Scientist: The target is UPF0178 protein CPR_2251 from Clostridium perfringens: MKIIIDGDGCAGRDIIEKVGKKHSVKILIYCTINHMINSDYSEVRMVDDGFQSVDMYVANNTYENDIVITQDYGVAAMALGKGALAISPRGYIYDNDNIDRLLFERHLSQKNRRAGGKSKGNHKRNKEDDDRLYYNLEVLIEKVKAISN

The starting nanobody, numbered sequentially rather than by an antibody scheme, is: EVQLVESGGGLVQPGGSLRLSCAASGRPISRYRMAWYRQAPGKGRELVAGIYITDDTEYADSVKGRFTISRDNAKNTLYLQMNSLRPEDTAVYYCAATTPPYGYNPMSDPENYKYWGQGTLVTVSS

Modelled complex:
Amino acid sequence: MKIIIDGDGCAGRDIIEKVGKKHSVKILIYCTINHMINSDYSEVRMVDDGFQSVDMYVANNTYENDIVITQDYGVAAMALGKGALAISPRGYIYDNDNIDRLLFERHLSQKNRRAGGKSKGNHKRNKEDDDRLYYNLEVLIEKVKAISN
Amino acid sequence: EVQLVESGGGLVQPGGSLRLSCAASGRPISRYRMAWYRQAPGKGRELVAGIYITDDTEYADSVKGRFTISRDNAKNTLYLQMNSLRPEDTAVYYCAATTPPYGYNPMSDPENYKYWGQGTLVTVSS
């Protein structure tokens, strides 16, 4: 079992690494050469710049019971199809039942971008997002560890 | 299901100190966002201090610098150290806990908390 993230623009990486260290879970980060990432804990793999390069590397390195961190529903669906688990950088767990609802809710949030409540889809990350990511990533890790002995 | 029981309330002089405890049972408090709320007579419940699952903390402006929230996961207990107490701090103090709900869920909204203690009275009076 390992955690795989798209390093380009992934918010919450410090939370992901904190949880991974706590549970002794390997973290694999894919990033483009134009988006340098340094990590003392995670294995960083630089890939060629391109739309398909990062997503294809993530998908091709995802195996059963891995955990994929992504904001792309296509990548999440591919991970779920391989028997992996998937979670957004804001801590929302993906499953086959909720992918369409999450797409719809993001669409509504973008349409309601005026004030309060659900704002524009690029609202500033807050402590509640970090809290949700921390909690739900631990839930996924514990679920996989219970299966794996 | 987590159950929460507060203790440590009492009568104290202005400028004094108290330490509130919230003993949790059923589940580890490390899995919860937790907060202290207070309710004065005739008022709604208001956030005093909160601690995120990440251990980040948040304080109401009225208590910053005087109150400290902390927790001891081994004892499964949340604490509120209250220093430099004022008559305006007189209230029933409640311990609250929740797992992060889906969507917008600020620390300061009491509707986001699923589990509550019964409260402990703090009276600050000359």
């Amino acid at each position: 079992m390992k955690i795989i993230i798209d390093g380009d623009g992934c918010a919450g990486r410090d939370i992901i690494e904190k949880v991974g260290k706590k549970h002794s879970v390997k973290i694999l980060i894919y990033c483009t050469i134009n988006h340098m990432i340094n990590s003392d804990y995670s294995e960083v793999r630089m890939v060629d710049d391109g739309f398909q390069s990062v997503d294809m590397y993530v998908a091709n390195n995802t195996y059963e019971n891995d955990i994929v961190i992504t904001q792309d529903y296509g990548v999440a669906a591919m991970a779920l199809g391989k028997g992996a688990l998937a979670i957004s950088p804001r801590g929302y767990i993906y499953d086959n039942d909720n992918i369409d609802r999450l797409l719809f809710e993001r669409h509504l949030s973008q349409k309601n971008r005026r004030a309060g409540g659900k704002s524009k889809g690029n609202h500033k990350r807050n402590k509640e997002d970090d809290d949700r990511l921390y909690y739900n990533l631990e839930v996924l890790i514990e679920k996989v560890k219970a299966i794996s002995n | 299901e987590v159950q929460l029981v507060e203790s440590g309330g009492g009568l104290v002089q202005p400028g004094g100190s108290l330490r509130l405890s919230c003993a949790a049972s059923g589940r580890p408090i490390s899995r919860y966002r937790m907060a202290w709320y207070r309710q004065a007579p005739g008022k709604g419940r208001e956030l005093v201090a909160g601690i995120y699952i990440t251990d980040d903390t948040e304080y109401a402006d009225s208590v910053k610098g005087r109150f400290t929230i902390s927790r001891d996961n081994a004892k499964n207990t949340l604490y509120l150290q209250m220093n430099s107490l004022r008559p305006e701090d007189t209230a029933v103090y409640y311990c609250a806990a929740t797992t992060p709900p889906y969507g917008y869920n600020p620390m300061s909204d009491p509707e986001n908390y699923k589990y509550w203690g019964q409260g402990t009275l703090v009276t600050v009076s000359s």

Where do they meet?

Colleague: On a helical surface, mainly target residues K127 to E142. The binder's CDR1 forms salt bridges, CDR2 lies against target D131 and Y134, and CDR3 covers target E128, R132 and Y135. All structures and binding outcomes here are computer predictions, not measurements.

Scientist: In CDR3, the backbone of G103 hydrogen-bonds to target R132. What does G103D do?

Colleague: It is predicted to be neutral, so the starting design remains our baseline. The aspartate only grazes target Y92 and R132, and polar contacts gained and lost elsewhere may cancel out.

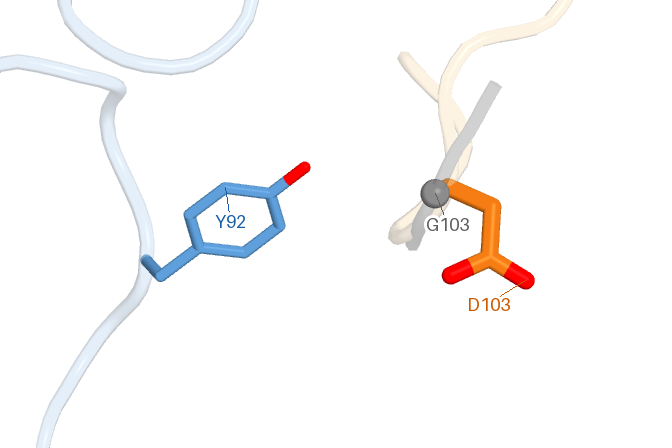
G103D, with the old residue in gray, the new one in orange and target Y92 in blue. Throughout, dashed lines are the polar contacts of just the one model drawn; the text follows the consensus of the predictions, so the two can differ.

Scientist: Nearby P101 just brushes target R132. What about P101E?

Colleague: Predicted binding is much stronger, and this mutant becomes the baseline. The E101 backbone hydrogen-bonds to target R132, while binder R31 adds a salt bridge to target E138. Glutamate may offer both a more flexible backbone and a polar side chain suited to this spot.

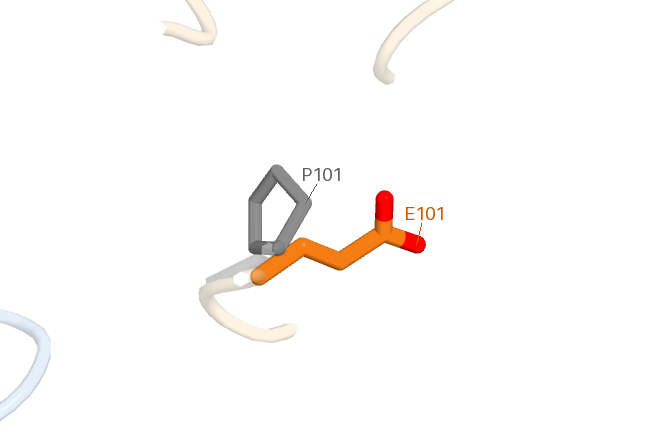
P101E, with no target residue close enough to be drawn.

Scientist: Besides E101's bond, Y104 rests against target E128, and the N105 backbone bonds to that same glutamate. How do E101Y, Y104W and N105Y fare together?

Colleague: They are predicted to be strongly deleterious, and are dropped. No reliable pose emerges. Three bulkier side chains may crowd CDR3, but none can be blamed individually.

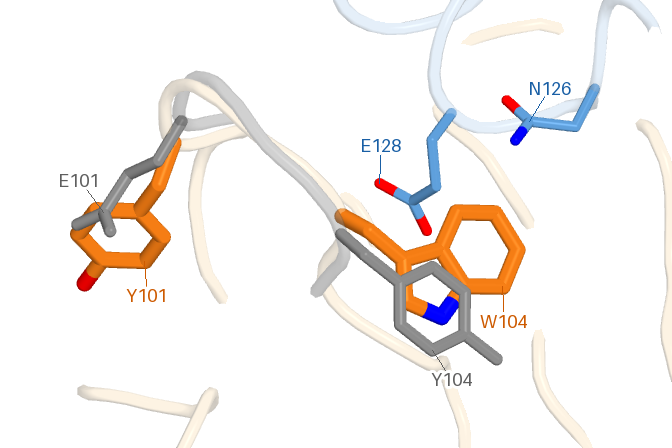
Y104W and E101Y, with target N126 and E128.

Scientist: In CDR1, S30 skims target K22, and R31 pairs with target E138 and E142. What happens with S30Y and R31Q?

Colleague: Predicted binding is greatly reduced, so the baseline stands. Y30 still hardly reaches target K22, while Q31 loses both salt bridges and only grazes target Y135. Giving up those bridges without replacement packing is a plausible cause, though the mutations aren't separated.

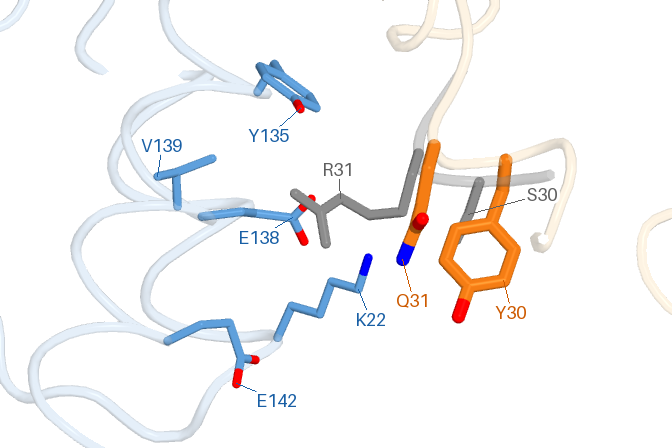
R31Q and S30Y, with target K22, Y135, E138, V139 and E142.

Scientist: R33, also in CDR1, now makes only slight contact with target E128 and D131. And R33N?

Colleague: Predicted binding is far weaker, with no dependable pose, so arginine stays. Its sparse contacts don't explain such a loss. Its positive charge may matter beside those acidic residues even without a steady salt bridge.

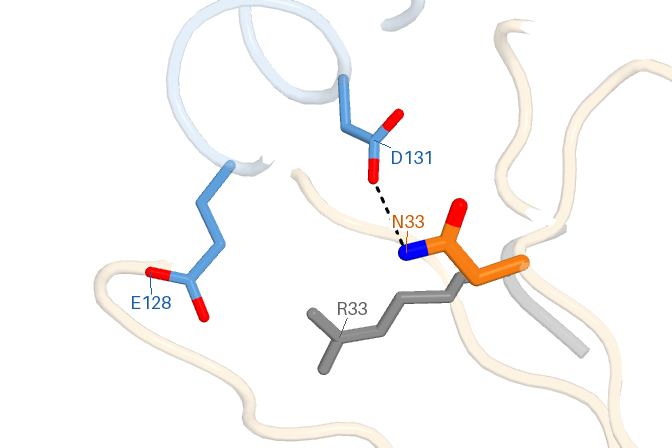
R33N, with target E128 and D131.

Scientist: In CDR2, I53 and T54 both bond through their backbones to target D131 and lie against Y134. CDR3's P100 sits on target D131, R132 and Y135. What of I53K, T54W and P100T?

Colleague: That mutant is predicted to be highly deleterious and is set aside. It has no trustworthy pose to inspect. Adding charge and bulk while removing a rigid proline probably disrupts the closely fitted center of the interface.

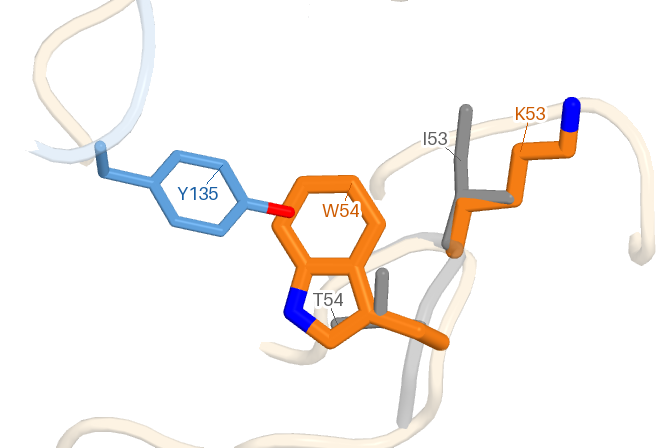
T54W and I53K near target Y135, with the old binder laid onto the new pose.

Scientist: Y102 contacts target Y92 and R132 and bonds to the backbone of target I93. D109 and N112, also in CDR3, have no lasting contacts. Suppose we combine Y102D, D109N and N112S?

Colleague: Predicted binding is improved, and all three carry forward. None of the new residues steadily touches the target. However, binder R33 gains a salt bridge to target E128, and E101 now packs against and hydrogen-bonds to target Y135. A few other contacts disappear, so the benefit may come indirectly from the loops resettling.

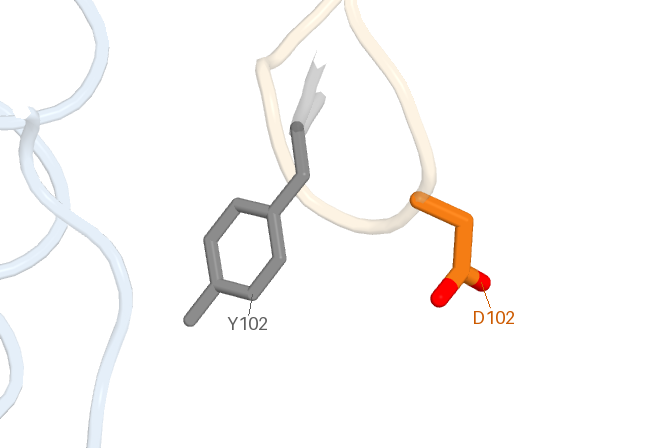
Y102D, with the old binder laid onto the new pose and no target residue near enough to be drawn.

Scientist: T54 lies against target D130 and Y134, with its backbone bonded to D131. What does T54R do alone?

Colleague: Predicted binding is weaker, so threonine remains. Arginine keeps those contacts, adds packing on target I15 and D131, and forms a salt bridge with D130. Yet binder R31 loses its bridge to target E138. A large residue here may shift the binder at a cost exceeding the local gain.

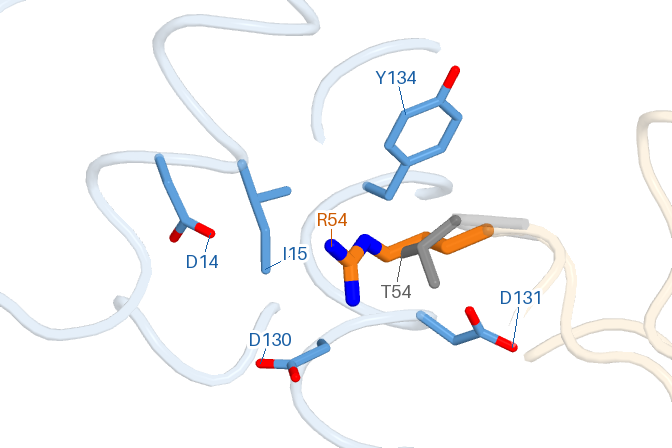
T54R, with target D14, I15, D130, D131 and Y134.

Scientist: R31 pairs with target E138 and E142, and R33 with target E128. How about R31N with R33Y?

Colleague: Predicted binding is sharply reduced, and the baseline is kept. No convincing pose is found, plausibly because two positive charges facing an acidic surface vanish together.

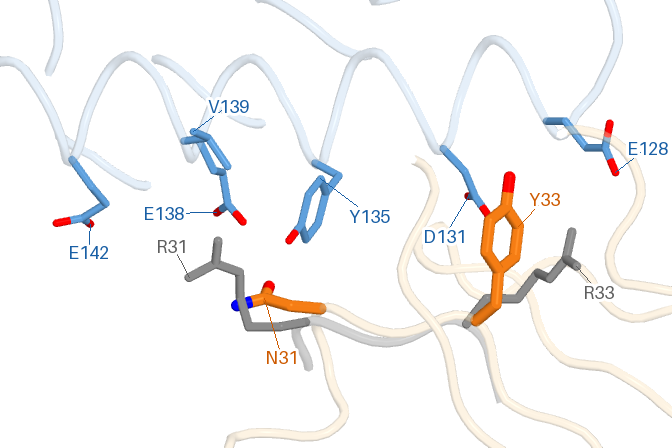
R31N and R33Y, with target residues including E128, D131, Y135, E138 and E142.

Scientist: CDR3's P106 only brushes target E128. What does P106Y change?

Colleague: Predicted binding is essentially unchanged, so it isn't adopted. Tyrosine merely skims target N126 and E128, suggesting a tolerant edge position. A new salt bridge between binder D56 and target K127 brings no evident benefit.

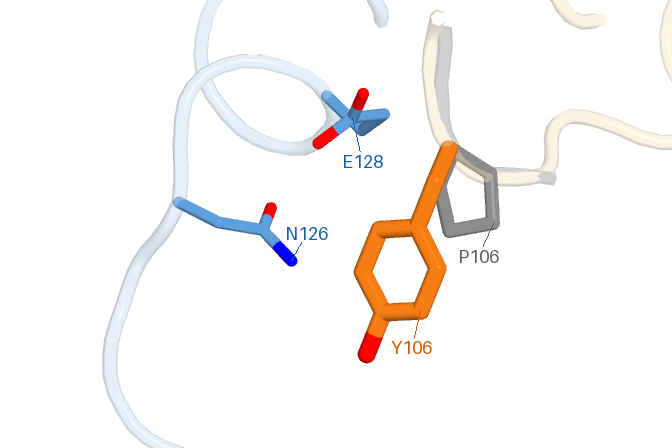
P106Y, with target N126 and E128.

Scientist: In CDR2, D55 and E58 have no steady contacts, whereas CDR3's E101 engages target Y135. What follows from D55G, E58K and E101F?

Colleague: The combination is predicted to be deleterious and isn't kept. None of the new residues holds a target contact. Losing E101's hydrogen bond and packing is a likely contributor, although the CDR2 mutations could also matter.

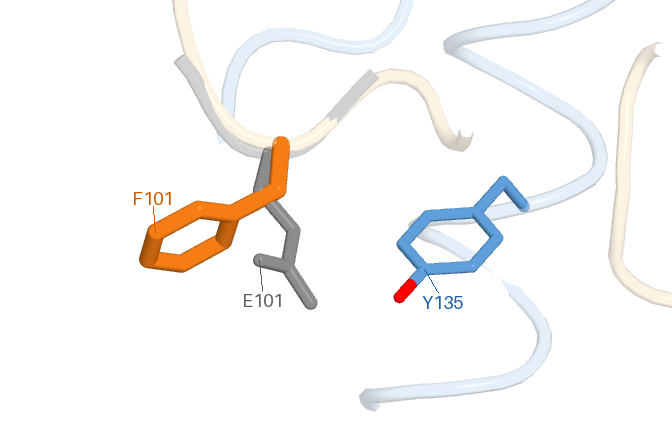
E101F, with target Y135.

Scientist: N105 and P106 each lightly touch target E128. What if E101F comes with N105D and P106L instead?

Colleague: Predicted binding is again reduced, leaving the baseline in place. F101 only grazes target Y135, D105 and L106 stay marginal, and binder M107 loses its backbone bond to target E128. Every mutant with an aromatic at 101 has fared worse, which suggests glutamate suits it better, though none isolates that mutation.

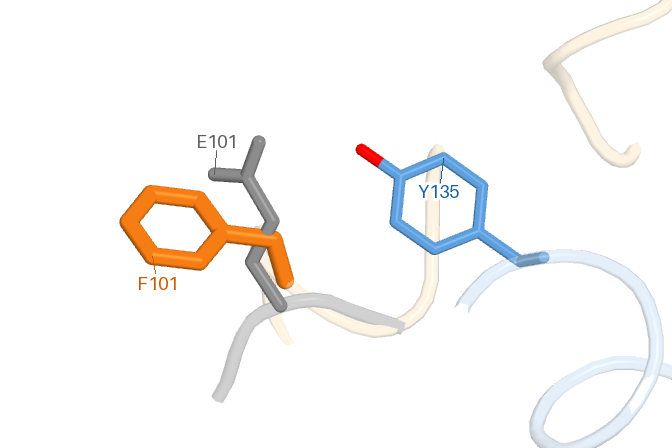
E101F in this mutant, with target Y135.

Scientist: R31 still bridges to target E138 and E142, and P106 skims target E128. What about R31W with P106R?

Colleague: The pair is predicted to be beneficial and becomes the baseline. W31 lies against target Y135, E138 and E142, while R106 scarcely touches target E128. Tryptophan's broad ring may replace the salt bridges with packing that glutamine or asparagine cannot supply. R106 also preserves the binder's net charge, so the credit may be shared.

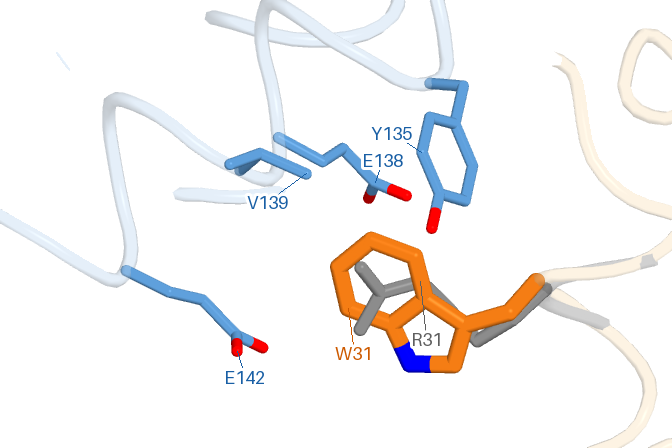
R31W, with target Y135, E138, V139 and E142.

Scientist: With W31 on that patch and R106 at the edge, what do W31R and R106I do?

Colleague: Predicted binding is weaker, so neither is retained. R31 regains both salt bridges and packs against target Y135, and I106 hardly reaches target E128. Binder T54 loses a backbone bond to target K18. This fits a preference for tryptophan at 31, but again position 106 changes too.

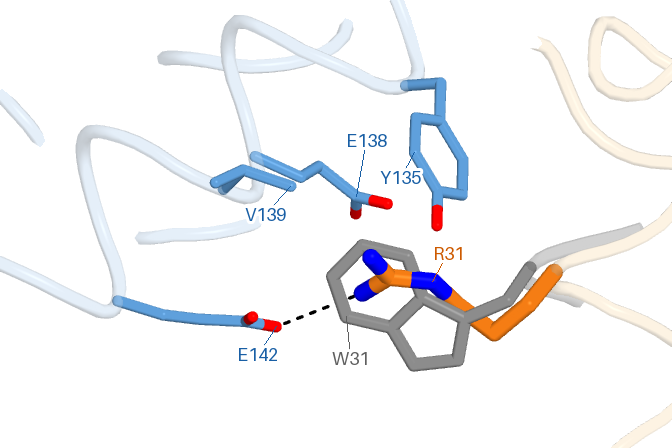
W31R, with target Y135, E138, V139 and E142.

Scientist: Which design comes out best overall?

Colleague: The one carrying R31W, P101E, Y102D, P106R, D109N and N112S. Its predicted binding is much stronger than the starting design's, and its interface is confidently modelled. Its sequence is: EVQLVESGGGLVQPGGSLRLSCAASGRPISWYRMAWYRQAPGKGRELVAGIYITDDTEYADSVKGRFTISRDNAKNTLYLQMNSLRPEDTAVYYCAATTPEDGYNRMSNPESYKYWGQGTLVTVSS

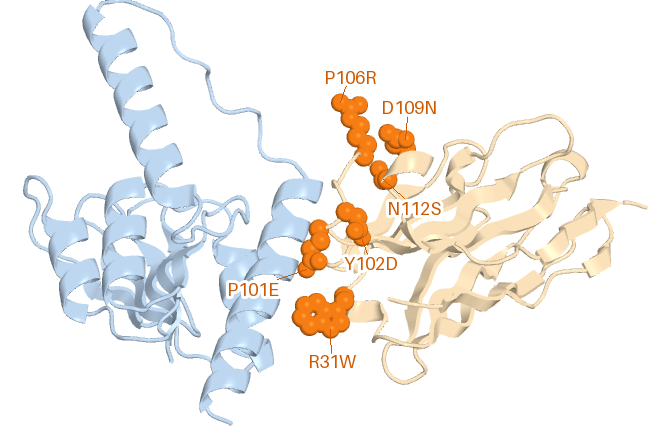
The final complex, with the target in pale blue, the binder in pale orange and side chains that differ from the start as orange spheres.

Scientist: So what does this target want from a binder?

Colleague: The predictions favor surrounding target Y135 with packing from binder W31, I53, T99 and P100, plus hydrogen bonds from R27 and E101. Glutamate at 101 is the one gain shown by a single mutation. Position 31 does best with a large side chain reaching target E138 and E142, particularly tryptophan when accompanied by R106.

They also favor arginine at 33, facing target E128, and the compact I53 and T54, whose backbones bond to target D131. Binder Y104 adds aromatic packing on both those acidic residues. Positions 102, 103 and 106 appear more tolerant.

The predictions argue against shorter, neutral amides at 31 or 33, bulky residues at 54 and aromatics at 101, though much of that evidence comes from combined mutations. Even on this acidic surface, an extra salt bridge doesn't guarantee stronger predicted binding.